# Shaping a minibinder against a DinB-like protein

The target is a DinB-like domain-containing protein from Bacteroidota, possibly a single domain of it: MYLKEPIVNLFAQLSELLKALTDDQFIKQIPIMSSATIGQHMRHIIEFYLALDQGYISGEVNYDQRKRDHAIETDRYFAIAKLQQIAASIEKPNHQLLLAANYTIANNDEFTVPSSYYRELVYNLEHTVHHMALIRIAVAEFSSISLPIDFGLAISTLKYRNECAQ

The starting design is a 72-residue minibinder: PTAEELEEALREAAVAIVRYFYGPGAPEFRPDSLPPGSPEGWLLFLRDLVRDFPSLDAALEFARTLAAALRR

In silico complex, binder last:
Amino acid sequence: MYLKEPIVNLFAQLSELLKALTDDQFIKQIPIMSSATIGQHMRHIIEFYLALDQGYISGEVNYDQRKRDHAIETDRYFAIAKLQQIAASIEKPNHQLLLAANYTIANNDEFTVPSSYYRELVYNLEHTVHHMALIRIAVAEFSSISLPIDFGLAISTLKYRNECAQ
Amino acid sequence: PTAEELEEALREAAVAIVRYFYGPGAPEFRPDSLPPGSPEGWLLFLRDLVRDFPSLDAALEFARTLAAALRR
Repeated sequence: MYLKEPIVNLFAQLSELLKALTDDQFIKQIPIMSSATIGQHMRHIIEFYLALDQGYISGEVNYDQRKRDHAIETDRYFAIAKLQQIAASIEKPNHQLLLAANYTIANNDEFTVPSSYYRELVYNLEHTVHHMALIRIAVAEFSSISLPIDFGLAISTLKYRNECAQ
Repeated sequence: PTAEELEEALREAAVAIVRYFYGPGAPEFRPDSLPPGSPEGWLLFLRDLVRDFPSLDAALEFARTLAAALRR
């Protein structure tokens, strides 16, 4: 599966960041992000992949209705363990799925569209990259933290997306 | 605050993010996305993110704070 490598590479970058953070930095409310924390960004990343794992079994994924586990946002080693869990089971055959979505803020109007496991993995990879861009902004508040030059860079996902679209 | 006010603030935040990462004077490193620098992709991401916030007020404060910080 071509998607495993780019996802696992980003997970390694996130795990190394989480090891470098203190417990306080993981849960710190960063002024430029108001009440958002690095832990909350990590919980979003992890829960979306876990929701997709459940959707693989049930045949439908709904990220809005995903199970919430707030321990992920307060315990950085629990978050690392969840990343490892996701990586260990990410390689599966492609599978038809329904995506339940809501594109409005104000209400619960949902609709379903056809999707697939591999299409949702591409979405989750992009979702991870978006969170990592915001995490980079948050980490800039910490003078003690240095990110690798390629943090959140997924050039190989462009090549895979082009192949998968065929 | 209204859903319309939040939507406008999220659009402003999405534009600020795109300018910050892809505009003049942007940092050397930038996130990879396709299409690159699209405010629409960032808007969808921000909409999903703020659904987890405890209130419309919290979401609005986040969007406005982020947009203001990135324009500086």

The site centers on a histidine-rich helical surface of the target. Binder helix 2 lays W42 and F45 across target H127, H130, H131, A133 and L134, while binder R51 and D52 form salt bridges nearby. Binder helix 3 covers the target loop at I32 to S34, and binder Y20, F21 and L70 gather around target I137.

Nothing here is measured: all structures and effects on binding are computed. Each mutant is built from and compared with the reference, the best design up to that point.

## 1. L6F, W42T and F45L

According to the prediction, L6F, W42T and F45L together make the binder far worse at holding the target. In the reference, binder L6 rests on target I105, and the rings of W42 and F45 cover the patch around target H130 and L134. The mutant has no reliable pose. Losing two broad aromatic surfaces is a plausible cause, although the edits cannot be separated.

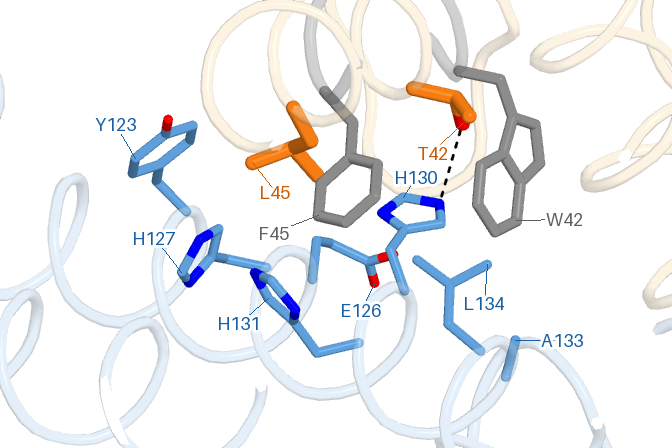
F45L and W42T near target H127, H130, H131 and L134, with old side chains gray, new ones orange and target residues blue. Only one of the repeated predictions is pictured each time, with dashes for its possible hydrogen bonds; the discussion ignores those that don't recur across predictions.

## 2. L49Y

Introducing L49Y greatly decreases predicted affinity. Binder L49, in helix 2, lies against target H44, and with tyrosine there the complex cannot be modelled confidently. The larger ring may be hard to accommodate in this particular design.

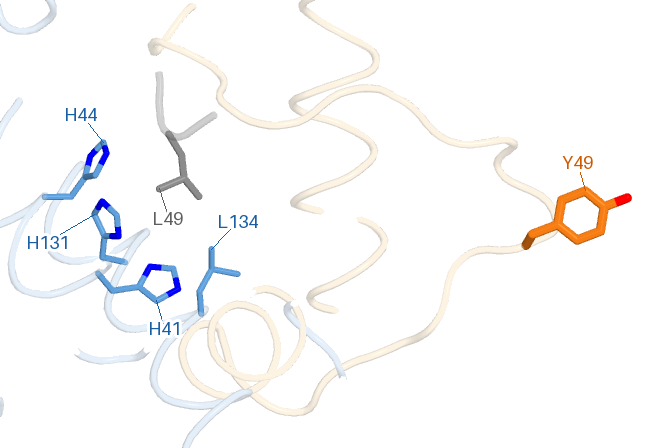
L49Y, overlaid on the reference pose, with target H41, H44, H131 and L134.

## 3. F29A and L70W

The computed verdict on F29A with L70W is strongly unfavorable. Binder loop residue F29 lies against target R136, F151 and L153, and alanine keeps none of these contacts. W70 still meets target I137, but binder Y20 no longer does. Both the lost phenyl ring and crowding by tryptophan could contribute.

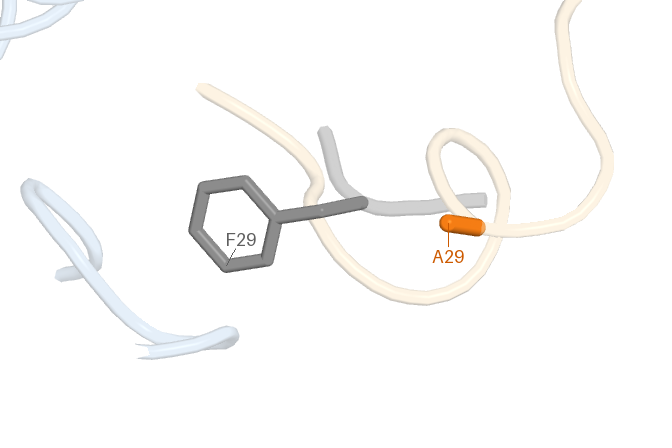
F29A, with the earlier binder overlaid on the new pose and no target residue close enough to draw.

## 4. F45L and D52S

F45L with D52S is a large predicted loss for binding. Binder F45 spans three target histidines and L134, and D52 pairs with target R43, R66 and R68. No dependable pose emerges. Leucine has no flat ring and serine no negative charge, so either edit could be responsible.

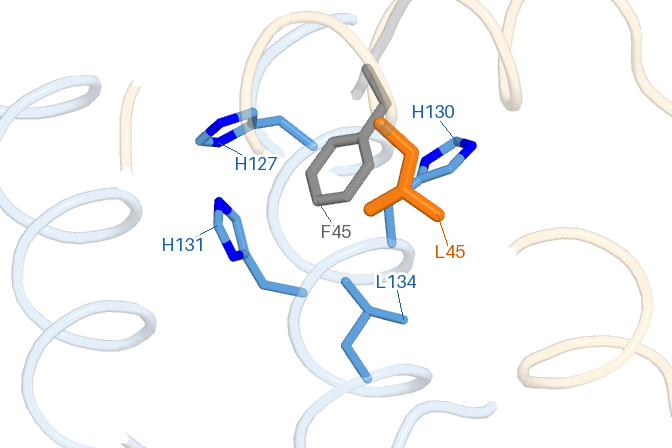
F45L, overlaid on the reference pose, with target H127, H130, H131 and L134.

## 5. F29H and L70I

The model expects F29H and L70I to weaken the binder's hold. Binder I70 preserves the contact with target I137, whereas H29 gives up the phenylalanine's partners and only grazes target I149. This points tentatively to the more polar histidine being a poor match for a largely nonpolar patch.

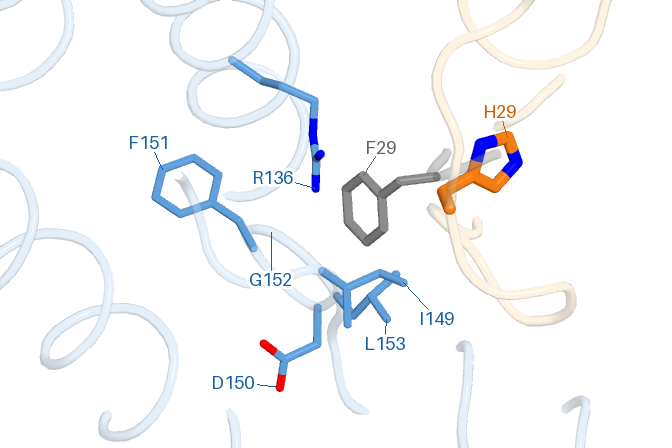
F29H with target R136, I149, F151 and L153.

## 6. L70A

Introducing L70A sharply lowers predicted affinity. Alanine at this helix 3 position loses leucine's contact with target I137, and the binder shifts, bringing its L66 against target L134. As a lone edit, it suggests that position 70 needs enough nonpolar length to reach I137.

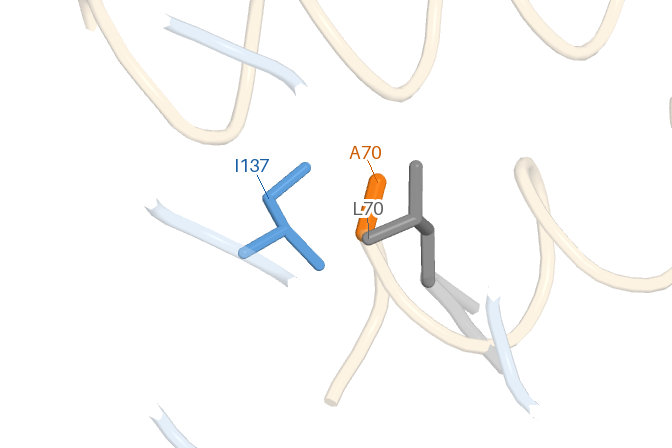
L70A with target I137.

## 7. Y20V and R51K

For Y20V with R51K, the computed call is strongly unfavorable. Binder Y20 covers target I137, while R51 forms a salt bridge with target D64 and hydrogen bonds to the backbone of N102 and T104. The mutant cannot be placed with confidence. Valine has less reach, and lysine keeps the charge but offers fewer hydrogen-bonding groups; either may matter.

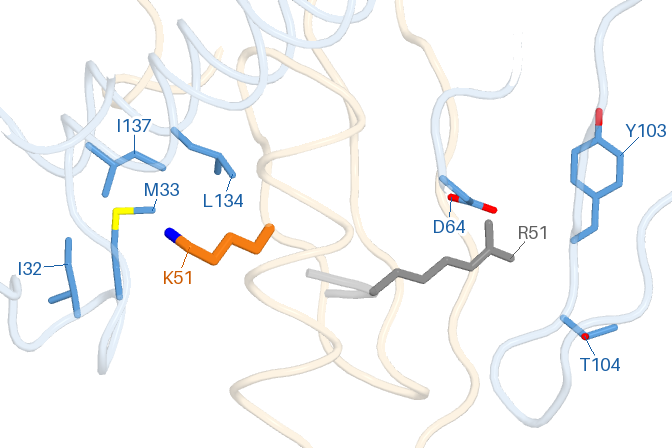
R51K, overlaid on the reference pose, with target residues including D64, Y103 and T104.

## 8. T65A

T65A is predicted to be roughly binding-neutral. Binder T65, in helix 3, sits against target I32 and S34, whereas alanine only brushes P31 and I32 in a shifted pose. The threonine's contacts appear dispensable, but the mutant offers no advantage and is not retained.

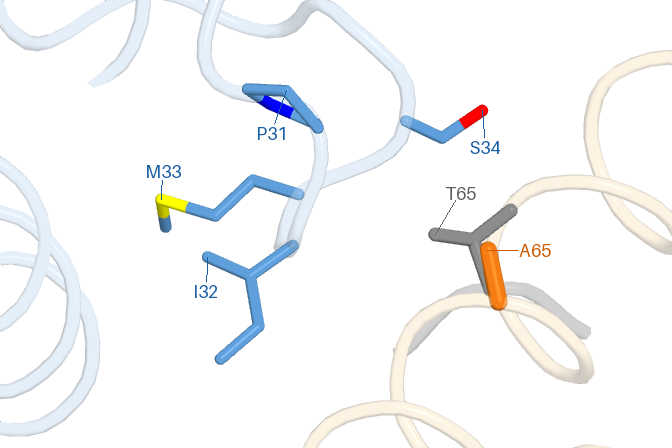
T65A with the target loop from P31 to S34.

## 9. F45H

According to the prediction, F45H makes the binder worse at holding the target. Histidine keeps target H130 and H131 but loses H127 and L134. New contacts from binder D48 and L49 evidently do not compensate, which suggests that the larger, nonpolar phenyl ring suits this position better.

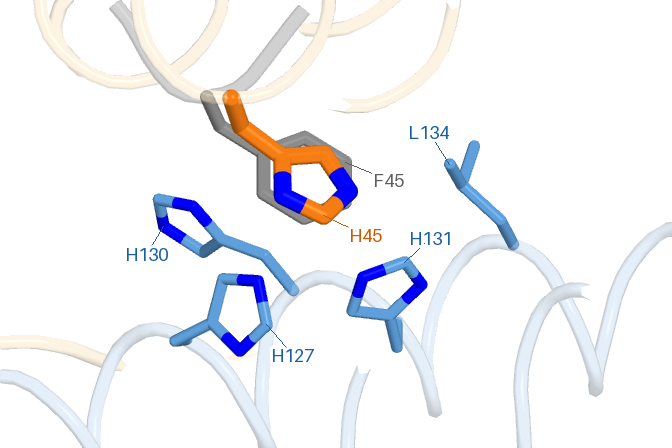
F45H with target H127, H130, H131 and L134.

## 10. L44F

Introducing L44F increases predicted affinity, and this mutant becomes the reference. Binder L44, in helix 2, has no persistent partner, but phenylalanine reaches target Y103 and Y123, whose rings offer aromatic packing. The pose also shifts: binder F21 gains target L153 and Y22 gains T157 and Y160, while F29 leaves target R136. The benefit may come from both the new ring and this reseating.

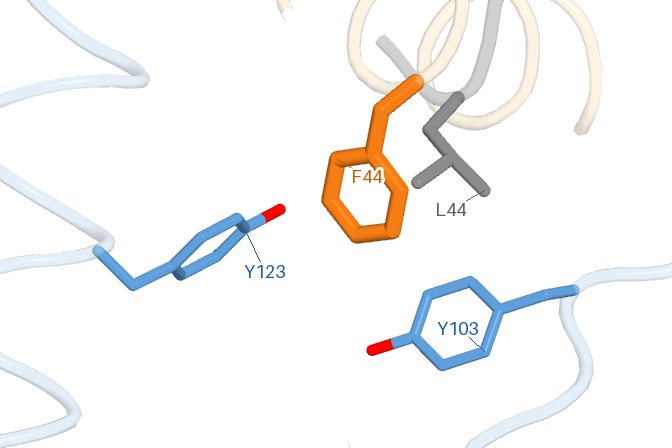
L44F with target Y103 and Y123.

## 11. F21L and L49Y

The computed call on F21L with L49Y is favorable, and both edits are carried forward. Binder L49 now only skims the target, whereas Y49 settles against target H41, H44 and H131. In helix 1, L21 retains target L153 but gives up A133, R136 and I137.

L49Y alone fared badly in mutant 2, so its effect depends on context. The shift caused by L44F, the smaller residue at 21, or both may let the tyrosine fit among the histidines.

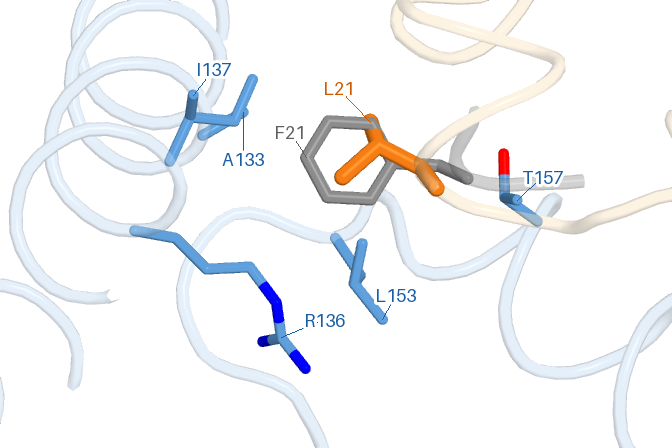
F21L with target A133, R136, I137, L153 and T157.

## 12. P27Y and W42S

P27Y with W42S is a large loss for binding in the model. Binder loop residue P27 touches target Y160, which tyrosine fails to hold. S42 replaces tryptophan's packing on target H130, A133 and L134 with a hydrogen bond to H130, and the binder adopts a different pose. That bond is probably a poor exchange for the buried ring, though losing the proline may also count.

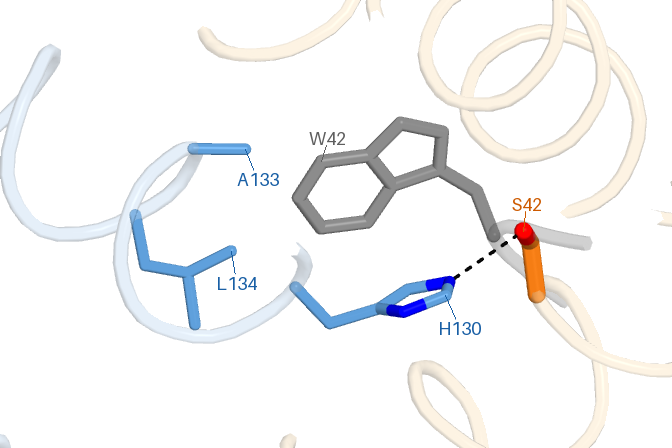
W42S with target H130, A133 and L134.

## 13. A58E

The prediction is that A58E loosens the binder's hold. Neither residue at this helix 3 position makes lasting contact with the target, and binder P36 and G41 even gain contacts with target H130. The contacts do not explain the decline.

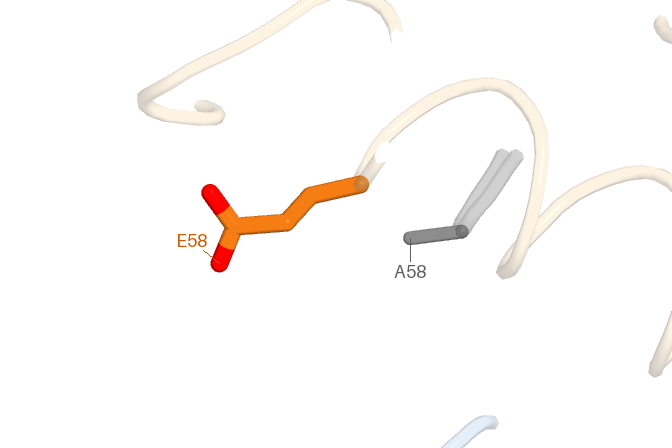
A58E, with no target residue close enough to draw.

## 14. W42R, E61R and L66W

Introducing W42R, E61R and L66W greatly reduces predicted affinity. Binder E61 and L66 only graze the target, near its I32 to S34 loop, while W42 is well packed. No trustworthy pose results. Placing a charge beside target A133 and L134 is one possible cause, but the charge reversal at 61 and the bulk at 66 are others.

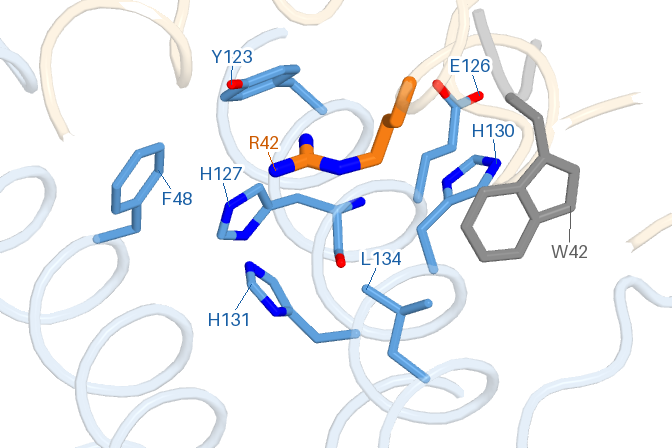
W42R, overlaid on the reference pose, with target residues including E126, H130 and L134.

## 15. F62M

For F62M, the computed verdict is unfavorable. Methionine in binder helix 3 keeps both the packing and the backbone hydrogen bond with target S34, but loses M33. A rigid ring seems to cover this loop better than a flexible chain.

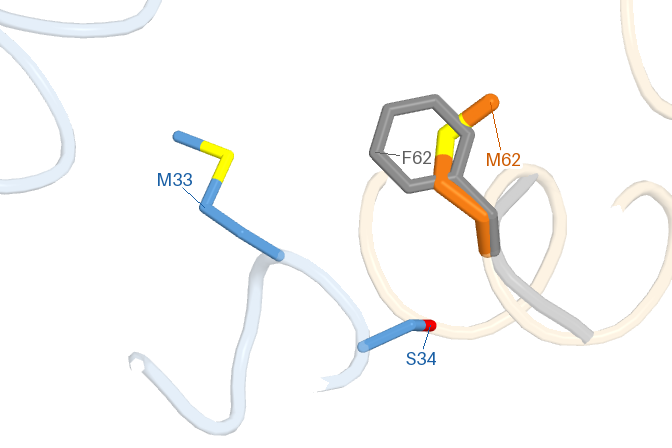
F62M with target M33 and S34.

## 16. T65Y

T65Y is predicted to be a large loss for binding. Binder T65 rests on target I32, whereas tyrosine makes only glancing contact with P31 and I32. Hydrogen bonds from binder D48 to target Y123 and from the F62 backbone to target S34 disappear. Since alanine was tolerated earlier, excess bulk is the likely problem.

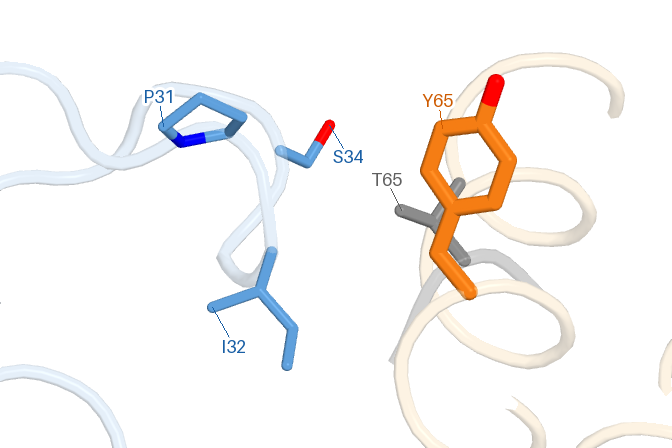
T65Y with target P31, I32 and S34.

## 17. L34D, P35D and L56R

According to the prediction, L34D, P35D and L56R make the binder better at holding the target, and all are retained. Binder P35 barely reaches target S156, but D35 hydrogen bonds to it. Binder Y22 also gains a hydrogen bond to S156 and packs against target Y160. Position 34 remains without a steady partner, and R56 only brushes target I105. The polar contacts at S156 may explain the gain, although no edit is isolated.

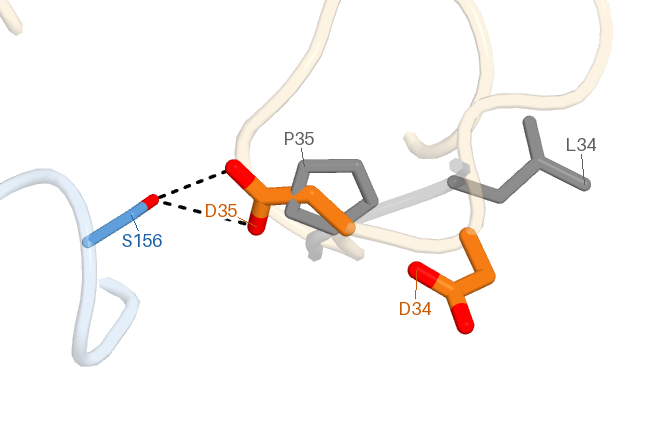
P35D and L34D with target S156.

## What the target wants from a binder

The best design carries F21L, L34D, P35D, L44F, L49Y and L56R. It has a confidently modelled interface and is predicted to bind far better than the starting design.

Its sequence is: PTAEELEEALREAAVAIVRYLYGPGAPEFRPDSDDPGSPEGWLFFLRDYVRDFPSRDAALEFARTLAAALRR

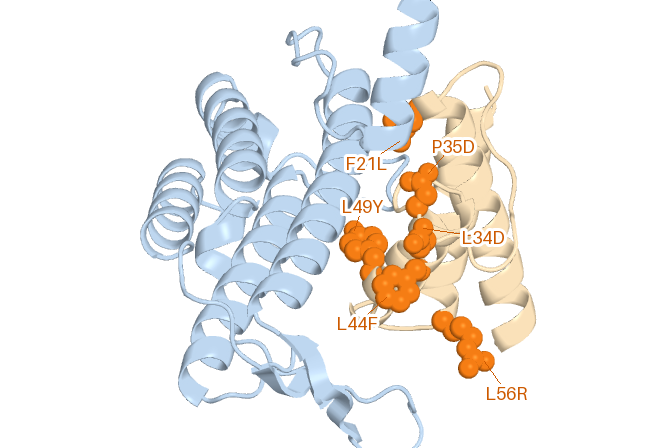
The final complex, with the target pale blue, the binder pale orange and side chains that differ from the start as orange spheres.

The predictions favor an aromatic face on binder helix 2. F45 covers target H127, H130, H131 and L134, and W42 lies beside it, although W42 was only ever replaced alongside other edits. Phenylalanine is preferred to leucine at 44, and Y49 fits the target histidines in the design that also carries F44 and L21.

Around this core, the models favor phenylalanine at binder 62 for target M33, a leucine-sized nonpolar residue at 70 for target I137, and a small residue at 65. The best design also keeps R51 against target D64 and D52 against target R66 and R68, and offers target S156 hydrogen-bonding partners at binder 22 and 35; their individual contributions remain untested.

The predictions argue against shrinking the central rings or making them polar, shortening position 70, and placing bulk at 65 or glutamate at 58.